Antibody Fv design against a bacterial Cro/C1-type helix-turn-helix protein

The site on this Cro/C1-type HTH DNA-binding domain-containing protein poses a problem of mixed chemistry. Acidic, basic, aliphatic and aromatic side chains lie close together on short helices and their connecting loops, so an antibody must cover nonpolar surface without stranding polar groups. Every judgment about binding here comes from computed scores of modelled structures, not from experiment.

Target sequence: MMSEKIRLVLAKKDKSKAWLADQLGWSTSNLYNKFKRDNFSEKELVEIAKVLDCKFEANFVLNDSGEKF

Starting Fv: VH: QVQLVQSGAEVKKPGASVKVSCKASGYSLTRYGISWVRQAPGQGLEWMGWISALLRRANYAQKLQGRVTMTTDTSTSTAYMELRSLRSDDTAVYYCARLDFSGGIGYALWGRGTLVTVSS VL: DIQMTQSPSSVSASVGDRVTITCRASQGVRNVLAWYQQKPGKAPKLLIYAASSLQSGVPSRFSGSGSGTDFTLTISSLQPEDFATYYCQQLFDLPTTFGGGTKVEIK

Predicted structure:
């Protein structure tokens, strides 16, 4: 779950969810709802990663060939 | 030392535009978003919007949508707020502000303010 | 928008008095609330963040309490330099909004 990974990074950096919301230009309530529902979009995850000074990576890996996209 | 340095006072006529600058000194402008807050004479504080140089994105108060533009120039470490189609009730002190480095929730760092007077 | 209602609008007090200022939010804001002091001609100064956390460099006579909708700023023993206007701000929802202010006057 991406919510849990984001929580771990926030804890590592000693930052609150409210801080993250401000850095994203989100309301704190919106971010709390995103955490509750675990419904972050890829675009949101890219922005979260920038704010947290992280890389975000995601791939489709084909089962028949191992090819990554 | 960490500070936000704002441009000087301005006098404008109704219908004109004003562009206020806010230079981030002692830290990287890309590390924190900048909020703009204004205060009319003898009145309380009103949030105008927020901009992130890192995310290249701004959010504006609905009341000001269409009249305000916020930009940044990372080469000069400066945020800008432009307010167009000025009216007399836009007379105010305009502040830039941001959160503390510690991740505390509140604007710990403020510019000294820029007085914009709109008079006919 | 979340409205922040401060009371009283002004208070007249003597040096050494205990001063209490309240702030009520029209909706719950958890603990995402800040208090500011503003003196004439100056920018606001952050006193309290997260409802009850004292900002670095702020005297311990200032304290904040509350959560949800009802918040309090207390000055335990008023000093001459505390003559100012005080504002609360909710940072829970956008637009972030400020209370109307409480002017503290030295009697």
């Amino acid at each position: 779950m991406m919510s849990e990974k984001i929580r771990l990074v926030l804890a590592k950096k000693d930052k609150s969810k409210a801080w993250l919301a401000d850095q994203l230009g989100w309301s704190t309530s919106n971010l709390y709802n995103k955490f509750k529902r675990d419904n972050f979009s890829e675009k949101e995850l890219v922005e979260i990663a920038k704010v947290l000074d992280c890389k975000f990576e995601a791939n489709f890996v084909l089962n028949d060939s191992g090819e990554k996209f | 030392q960490v500070q936000l340095v704002q441009s000087g006072a301005e006098v404008k006529k109704p219908g004109a535009s004003v562009k206020v600058s806010c230079k981030a000194s002692g830290y990287s402008l890309t590390r924190y978003g900048i909020s703009w807050v204004r205060q009319a004479p003898g009145q309380g504080l009103e949030w105008m919007g927020w901009i992130s140089a890192l995310l290249r994105r701004a959010n504006y108060a609905q009341k000001l949508q269409g009249r305000v533009t916020m930009t940044t120039d990372t080469s000069t470490s400066t945020a800008y707020m432009e307010l167009r189609s000025l009216r007399s009730d836009d007379t105010a002190v305009y502040y830039c502000a941001r959160l503390d480095f510690s991740g505390g929730i509140g604007y710990a760092l403020w510019g000294r303010g820029t007085l914009v007077t709109v008079s006919s | 928008d979340i409205q922040m209602t401060q009371s009283p609008s002004s208070v007249s007090a003597s040096v050494g008095d205990r001063v209490t200022i309240t702030c009520r939010a029209s909706q719950g804001v958890r603990n995402v609330l800040a208090w500011y002091q503003q003196k004439p001609g100056k920018a606001p100064k952050l006193l309290i963040y997260a409802a009850s956390s004292l900002q670095s460099g702020v005297p311990s006579r200032f304290s904040g309490s509350g959560s949800g909708t009802d918040f309090t700023l207390t000055i335990s023993s008023l000093q001459p330099e505390d003559f100012a206007t005080y504002y609360c701000q909710q940072l829970f929802d956008l637009p972030t909004t400020f209370g109307g202010g409480t002017k503290v006057e030295i009697k």

Numbering is sequential along each chain. Antibody residues carry VH or VL, and unprefixed residues belong to the target. At the start, CDR-H2 covers L24, G25, E47, K50 and V51, CDR-H3 meets K15, A18 and D22, and VL lies along W26 to S29 and Y32. Each step is compared with the reference, the best design up to that point.

Step 1. The changes are VL V32F, VL F92W and VL D93E. The valine grazes A18 and T28, the phenylalanine packs on T28, S29 and Y32 with backbone hydrogen bonds to the first two, and the aspartate bonds to S27 and S29. The variant is superior by the score and becomes the reference. VL F32 now packs against T28 and Y32, while VL W92 keeps its predecessor's contacts and adds a backbone bond to S29. Broader aromatic coverage probably outweighs the loss of the aspartate's bonds and of VH F101's bond to K15, though no single change can be credited.

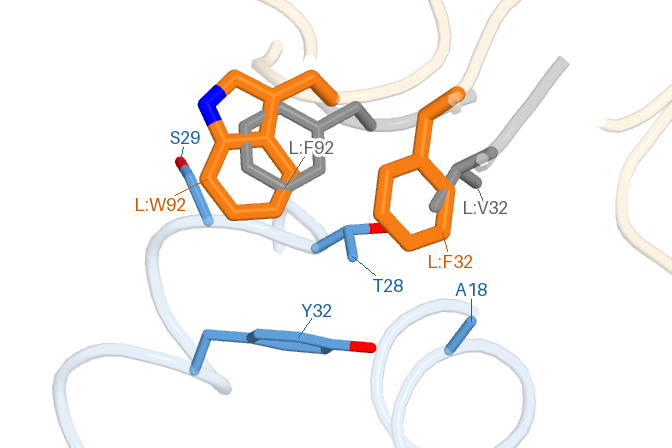
VL F92W and VL V32F beside A18, T28, S29 and Y32, with old side chains gray, new ones orange and target residues blue. Here and below, any dashes link polar atoms that lie close in one sampled model; the discussion ignores those that don't recur across predictions.

Step 2. VH R31F, VH L55F and VL W92H come together. The arginine only brushes Q23, the leucine sits against L24, E47, K50 and V51, and the tryptophan covers T28, S29 and Y32. By the score this design is far inferior, and it is dropped. The model cannot place the antibody reliably. A rigid ring may crowd the leucine's niche, or histidine may cover too little, but the causes cannot be separated.

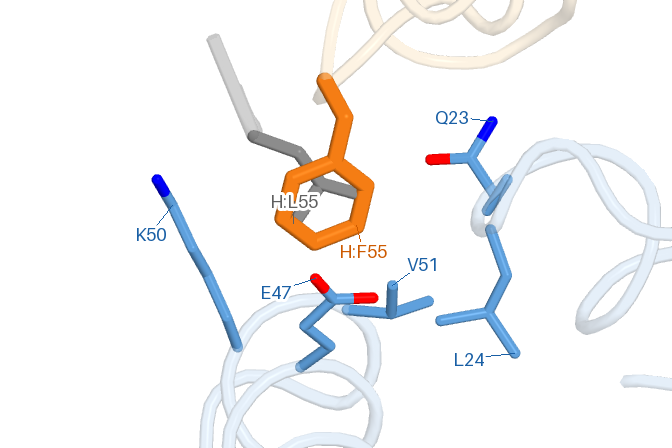
VH L55F with Q23, L24, E47, K50 and V51.

Step 3. VH G33A adds a methyl group to a CDR-H1 residue that hardly reaches Q23. The result is superior by the score, and the alanine is carried forward. Its backbone hydrogen-bonds to Q23, VH L99 packs on W19, and bonds return from VH F101 to K15 and VL E93 to S29. VH W50 loses packing on Q23, as does VL R30 on Y32. Replacing a flexible glycine plausibly steadies the loop and fills a little space.

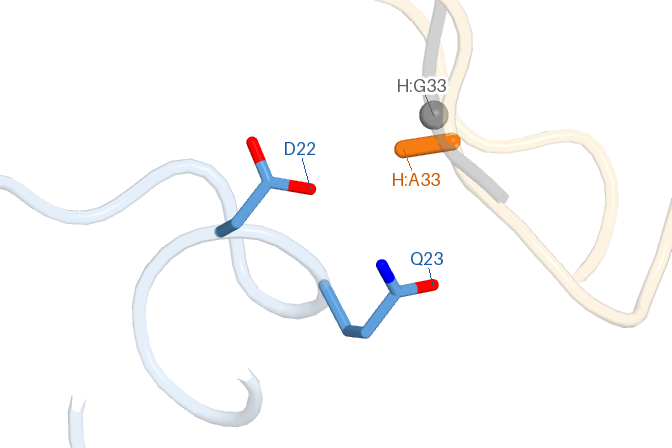
VH G33A next to D22 and Q23.

Step 4. VH A33P replaces that alanine, whose backbone bonds to Q23. The score is essentially unchanged, so the reference keeps alanine. Proline packs against Q23 in place of the bond, suggesting that either compact residue serves here.

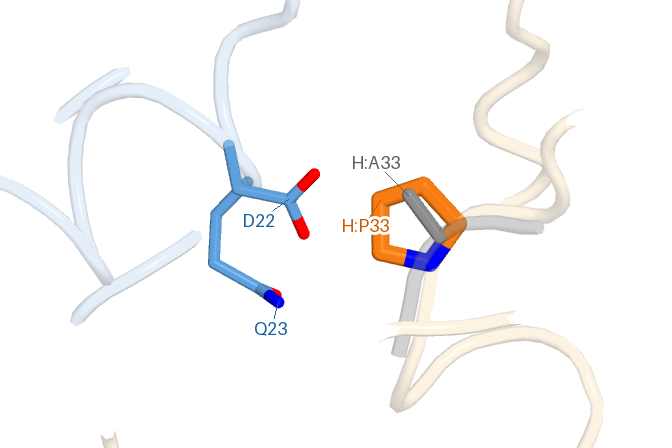
VH A33P next to D22 and Q23.

Step 5. This step combines VH L99Y, VL L91N and VL W92T. VH L99 rests on W19 and D22, VL L91 makes a backbone bond to T28, and VL W92 both bonds and packs along T28 and S29, reaching Y32. The combination proves far inferior by the score and is set aside. The backbone bonds to T28 and S29 survive, but threonine provides none of the tryptophan's packing, and tyrosine keeps only D22. Those bonds appear insufficient without nonpolar coverage around them.

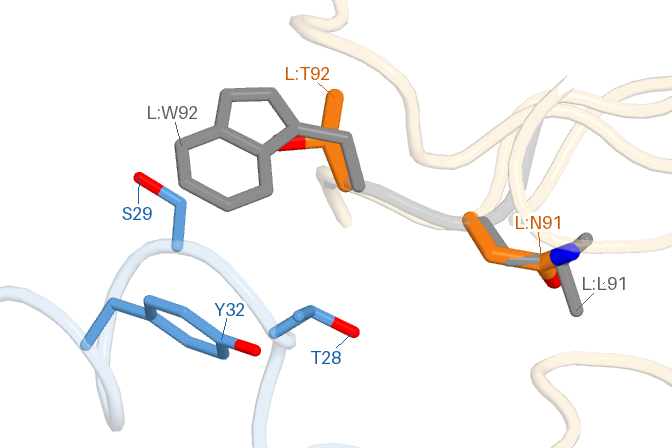
VL W92T and VL L91N with T28, S29 and Y32.

Step 6. The changes are VH L55M, VH R57N and VH S102N. The leucine contacts L24, E47, K50 and V51, the arginine forms a salt bridge with E47 and a hydrogen bond to the L24 backbone, and the serine skims D14. The score ranks the variant far inferior, and the reference stands. Methionine retains only E47 and V51, VH N57 loses both of the arginine's interactions, and VH N102 makes only glancing contacts. Packing on W19 and A18 and a bond to S29 also disappear. New backbone bonds from VH T30 and VH R31 apparently cannot offset a weakened CDR-H2.

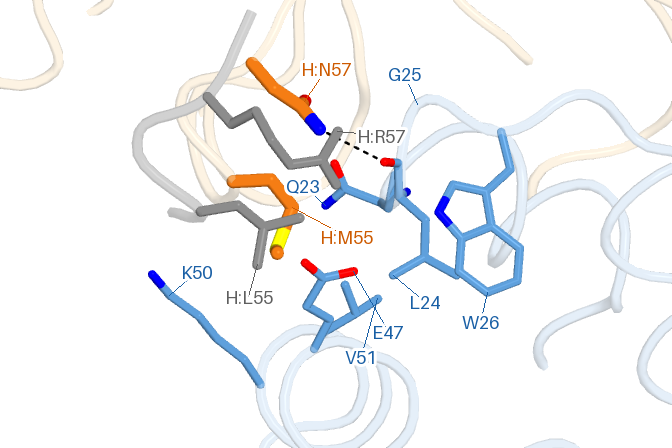
VH L55M and VH R57N among L24, E47, K50, V51 and nearby target residues.

Step 7. VH A33P is tried with VH F101P and VH S102R. Beforehand, the alanine and phenylalanine make backbone bonds to Q23 and K15 respectively, and the serine scarcely meets D14. This design is superior by the score, and all three changes enter the reference. VH P33 packs on Q23, VH P101 and VH R102 touch the target only lightly, and VH G104 gains a backbone bond to D22. The K15 bond goes, along with packing on W19, on A18, and by VL F32 on Y32. Since VH A33P alone was neutral, the gain probably involves the CDR-H3 pair, perhaps through a loop shape that favors D22.

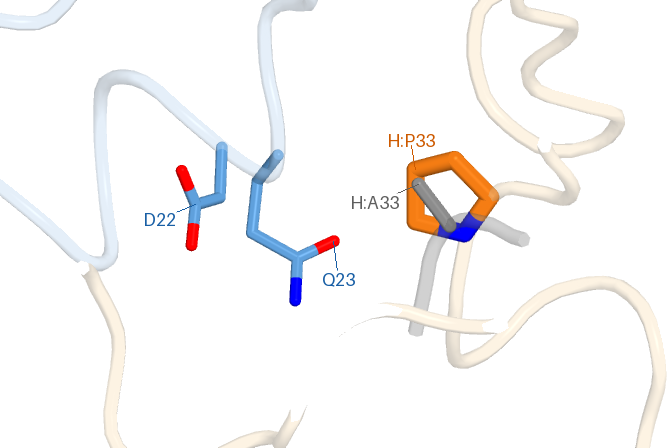
VH A33P with D22 and Q23.

Step 8. Next come VH N59K, VH D100L and VL L94V. The asparagine bonds to the G25 backbone, the aspartate lies at the edge of D22, and the leucine packs on W26 and S27. Inferior by the score, the set is not kept. Lysine preserves the G25 bond, but the shorter valine misses W26, VH L100 makes no stable contact, and VH G104 releases D22. These losses seem to outweigh new contacts from VH R31 to Q23 and VH L54 to K50.

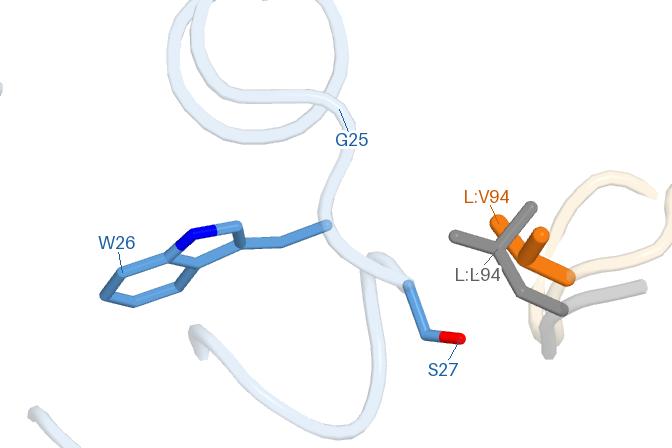
VL L94V beside G25, W26 and S27.

Step 9. VH S28T and VH I34L alter residues with no lasting target contact, while VH L99S alters one that packs on D22. The score finds the variant inferior, so the reference holds. The first two positions stay out of contact and serine barely reaches D22, although VL L91 gains a backbone bond to T28. Lost leucine packing is the simplest explanation, but indirect effects on CDR-H1 remain possible.

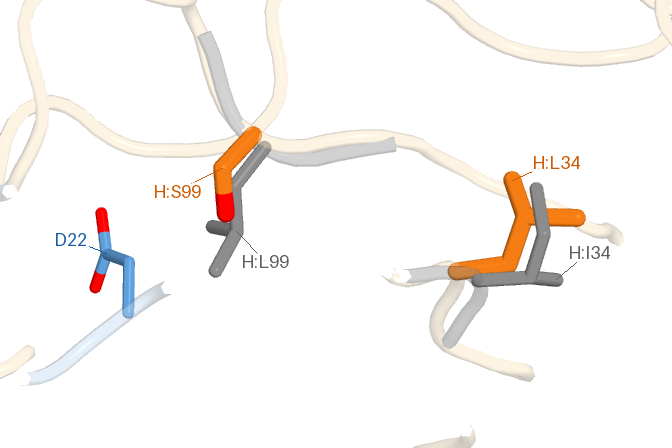
VH L99S and VH I34L, with D22 drawn.

Step 10. The changes are VH W50Q, VH R102V and VL E93N. The tryptophan bonds to the D22 backbone and lies over L24 and G25, the arginine grazes S16 and W19, and the glutamate grazes S27 and S29. This variant is inferior by the score and is discarded. Glutamine keeps the bond but not the packing, valine loses touch, and the VH G104 bond to D22 goes. VL N93 bonds to S29, and contacts form with Q23 and K50, yet these probably do not replace a flat ring over the turn.

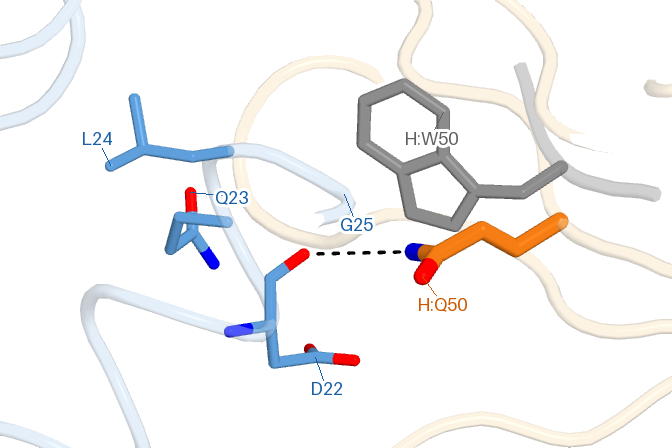
VH W50Q with D22, Q23, L24 and G25.

Step 11. VH Y107F removes a hydroxyl from a CDR-H3 residue that makes no steady target contact. By the score the change is inferior, and tyrosine stays. Phenylalanine is also out of contact. VL F32 gains packing on Y32 and VL L91 a bond to T28, while VH G104 loses its bond to D22. Direct contacts do not explain the result; the hydroxyl may help support the loop.

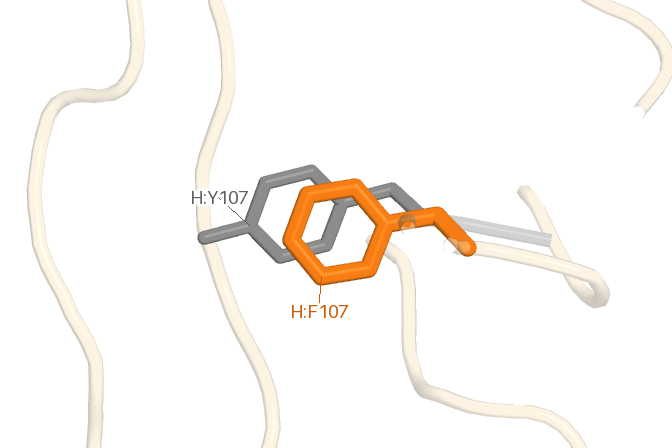
VH Y107F, with no target residue close enough to draw.

Step 12. VH R57I replaces the arginine that pairs with E47 and bonds to the L24 backbone. It is far inferior by the score and is rejected. No trustworthy complex emerges. Because this change stands alone, it shows how much the prediction depends on the arginine, probably for its charge and long hydrogen-bonding reach, which both isoleucine and the earlier asparagine lack.

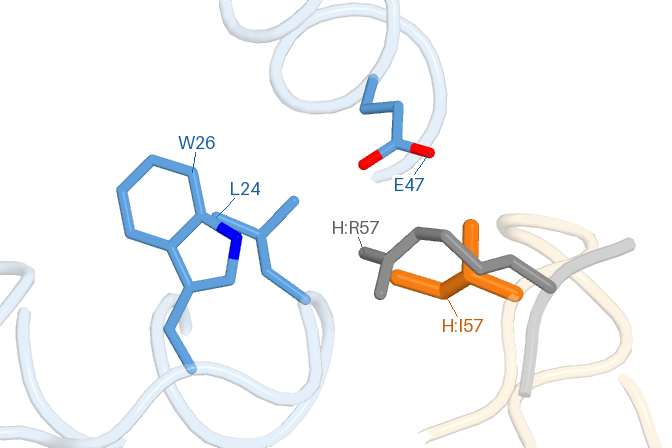
VH R57I laid onto the reference pose, with L24, W26 and E47.

Step 13. VH D100T, VH R102L and VH A108E all fall in CDR-H3. The aspartate lightly touches D22, the arginine lightly touches S16 and W19, and the alanine has no stable contact. The trio comes out inferior by the score, leaving the reference in place. None of the new residues holds a contact, though VL F32 gains packing on A18. The contacts say little here, and altered loop shape or added negative charge may be responsible.

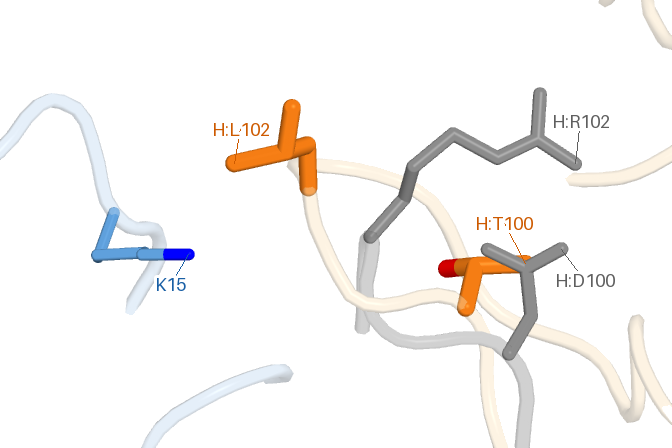
VH R102L and VH D100T, with K15 drawn.

Step 14. VH R57F joins VH G104N and VL W92H. The old residues supply, respectively, the E47 and L24 interactions, a backbone bond to D22, and coverage of T28, S29 and Y32. The outcome is far inferior by the score, and nothing is retained. The model settles on no dependable arrangement. Losing the arginine could suffice, as step 12 suggests, so the other two changes cannot be judged.

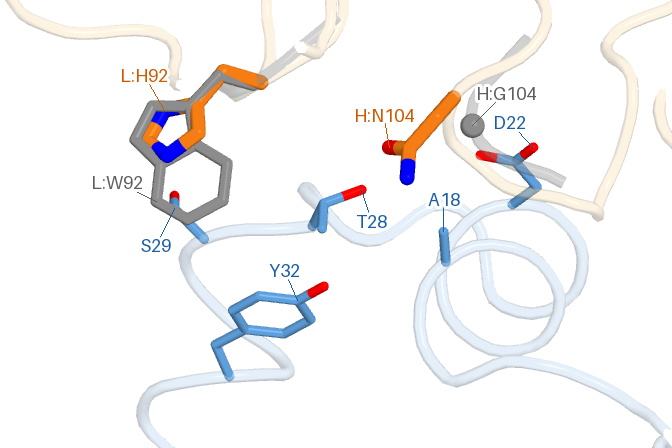
VL W92H and VH G104N laid onto the reference pose, with A18, D22, T28, S29 and Y32.

Step 15. VH R31K exchanges basic residues at a position that just brushes Q23. The two designs are about level by the score, and arginine remains. Lysine makes the same faint contact, consistent with a peripheral position that accepts either.

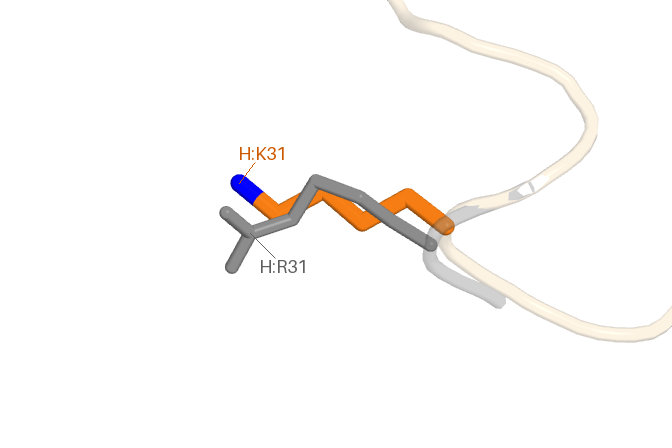
VH R31K, with no target residue near enough to be shown.

Step 16. The changes are VH L55V, VH R57G and VH L99M. VH L55 packs on L24, E47, K50 and V51, the arginine engages E47 and L24, and VH L99 rests on D22. The score places this variant far inferior, and it is not adopted. Its position on the target is uncertain. Removing the arginine side chain is again a likely cause, and shortening the nearby leucine may add to it.

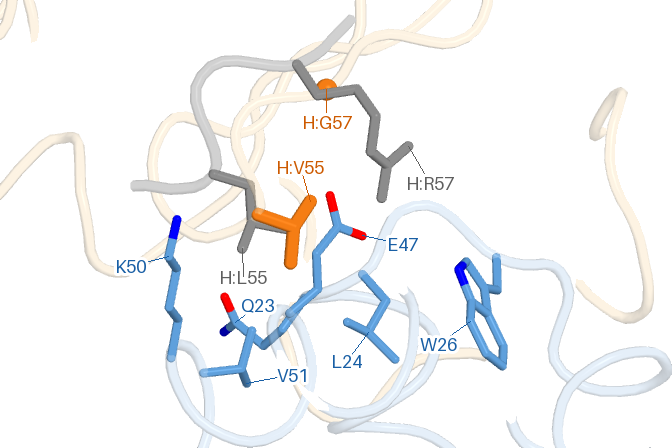
VH L55V and VH R57G laid onto the reference pose, near L24, E47, K50 and V51.

The best design overall is that of step 7, which is far superior to the start by the score and has a confidently predicted interface. It carries VH G33P, VH F101P, VH S102R, VL V32F, VL F92W and VL D93E.

Final Fv: VH: QVQLVQSGAEVKKPGASVKVSCKASGYSLTRYPISWVRQAPGQGLEWMGWISALLRRANYAQKLQGRVTMTTDTSTSTAYMELRSLRSDDTAVYYCARLDPRGGIGYALWGRGTLVTVSS VL: DIQMTQSPSSVSASVGDRVTITCRASQGVRNFLAWYQQKPGKAPKLLIYAASSLQSGVPSRFSGSGSGTDFTLTISSLQPEDFATYYCQQLWELPTTFGGGTKVEIK

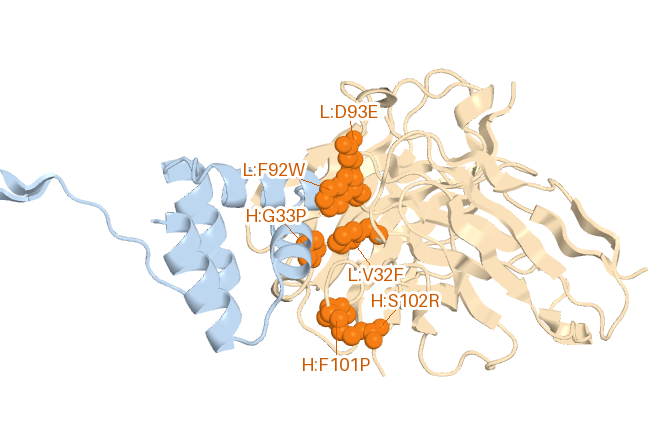
The whole final complex, with the target pale blue, the antibody pale orange and side chains that differ from the start as orange spheres.

The predictions favor, most clearly, arginine at VH 57 to bridge E47 and the L24 backbone. Around it they favor leucines at VH 54 and VH 55 on the V51 patch, tryptophan at VH 50 over L24 and G25, and a hydrogen-bond donor at VH 59 for the G25 backbone. On the other side of the site, they favor aromatics at VL 32 and VL 92 around T28, S29 and Y32, and leucine at VL 94 to reach W26. Between these patches, Q23 suits alanine or proline at VH 33, and D22 is met by VH L99 and the backbone of VH G104. Much of this rests on grouped changes, so individual contributions are uncertain.

The predictions argue against replacing VH R57, removing the hydroxyl of VH Y107, or trading broad packing residues for smaller ones, even when their hydrogen bonds survive. CDR-H3 residues that hardly touch the target should not be assumed free to change.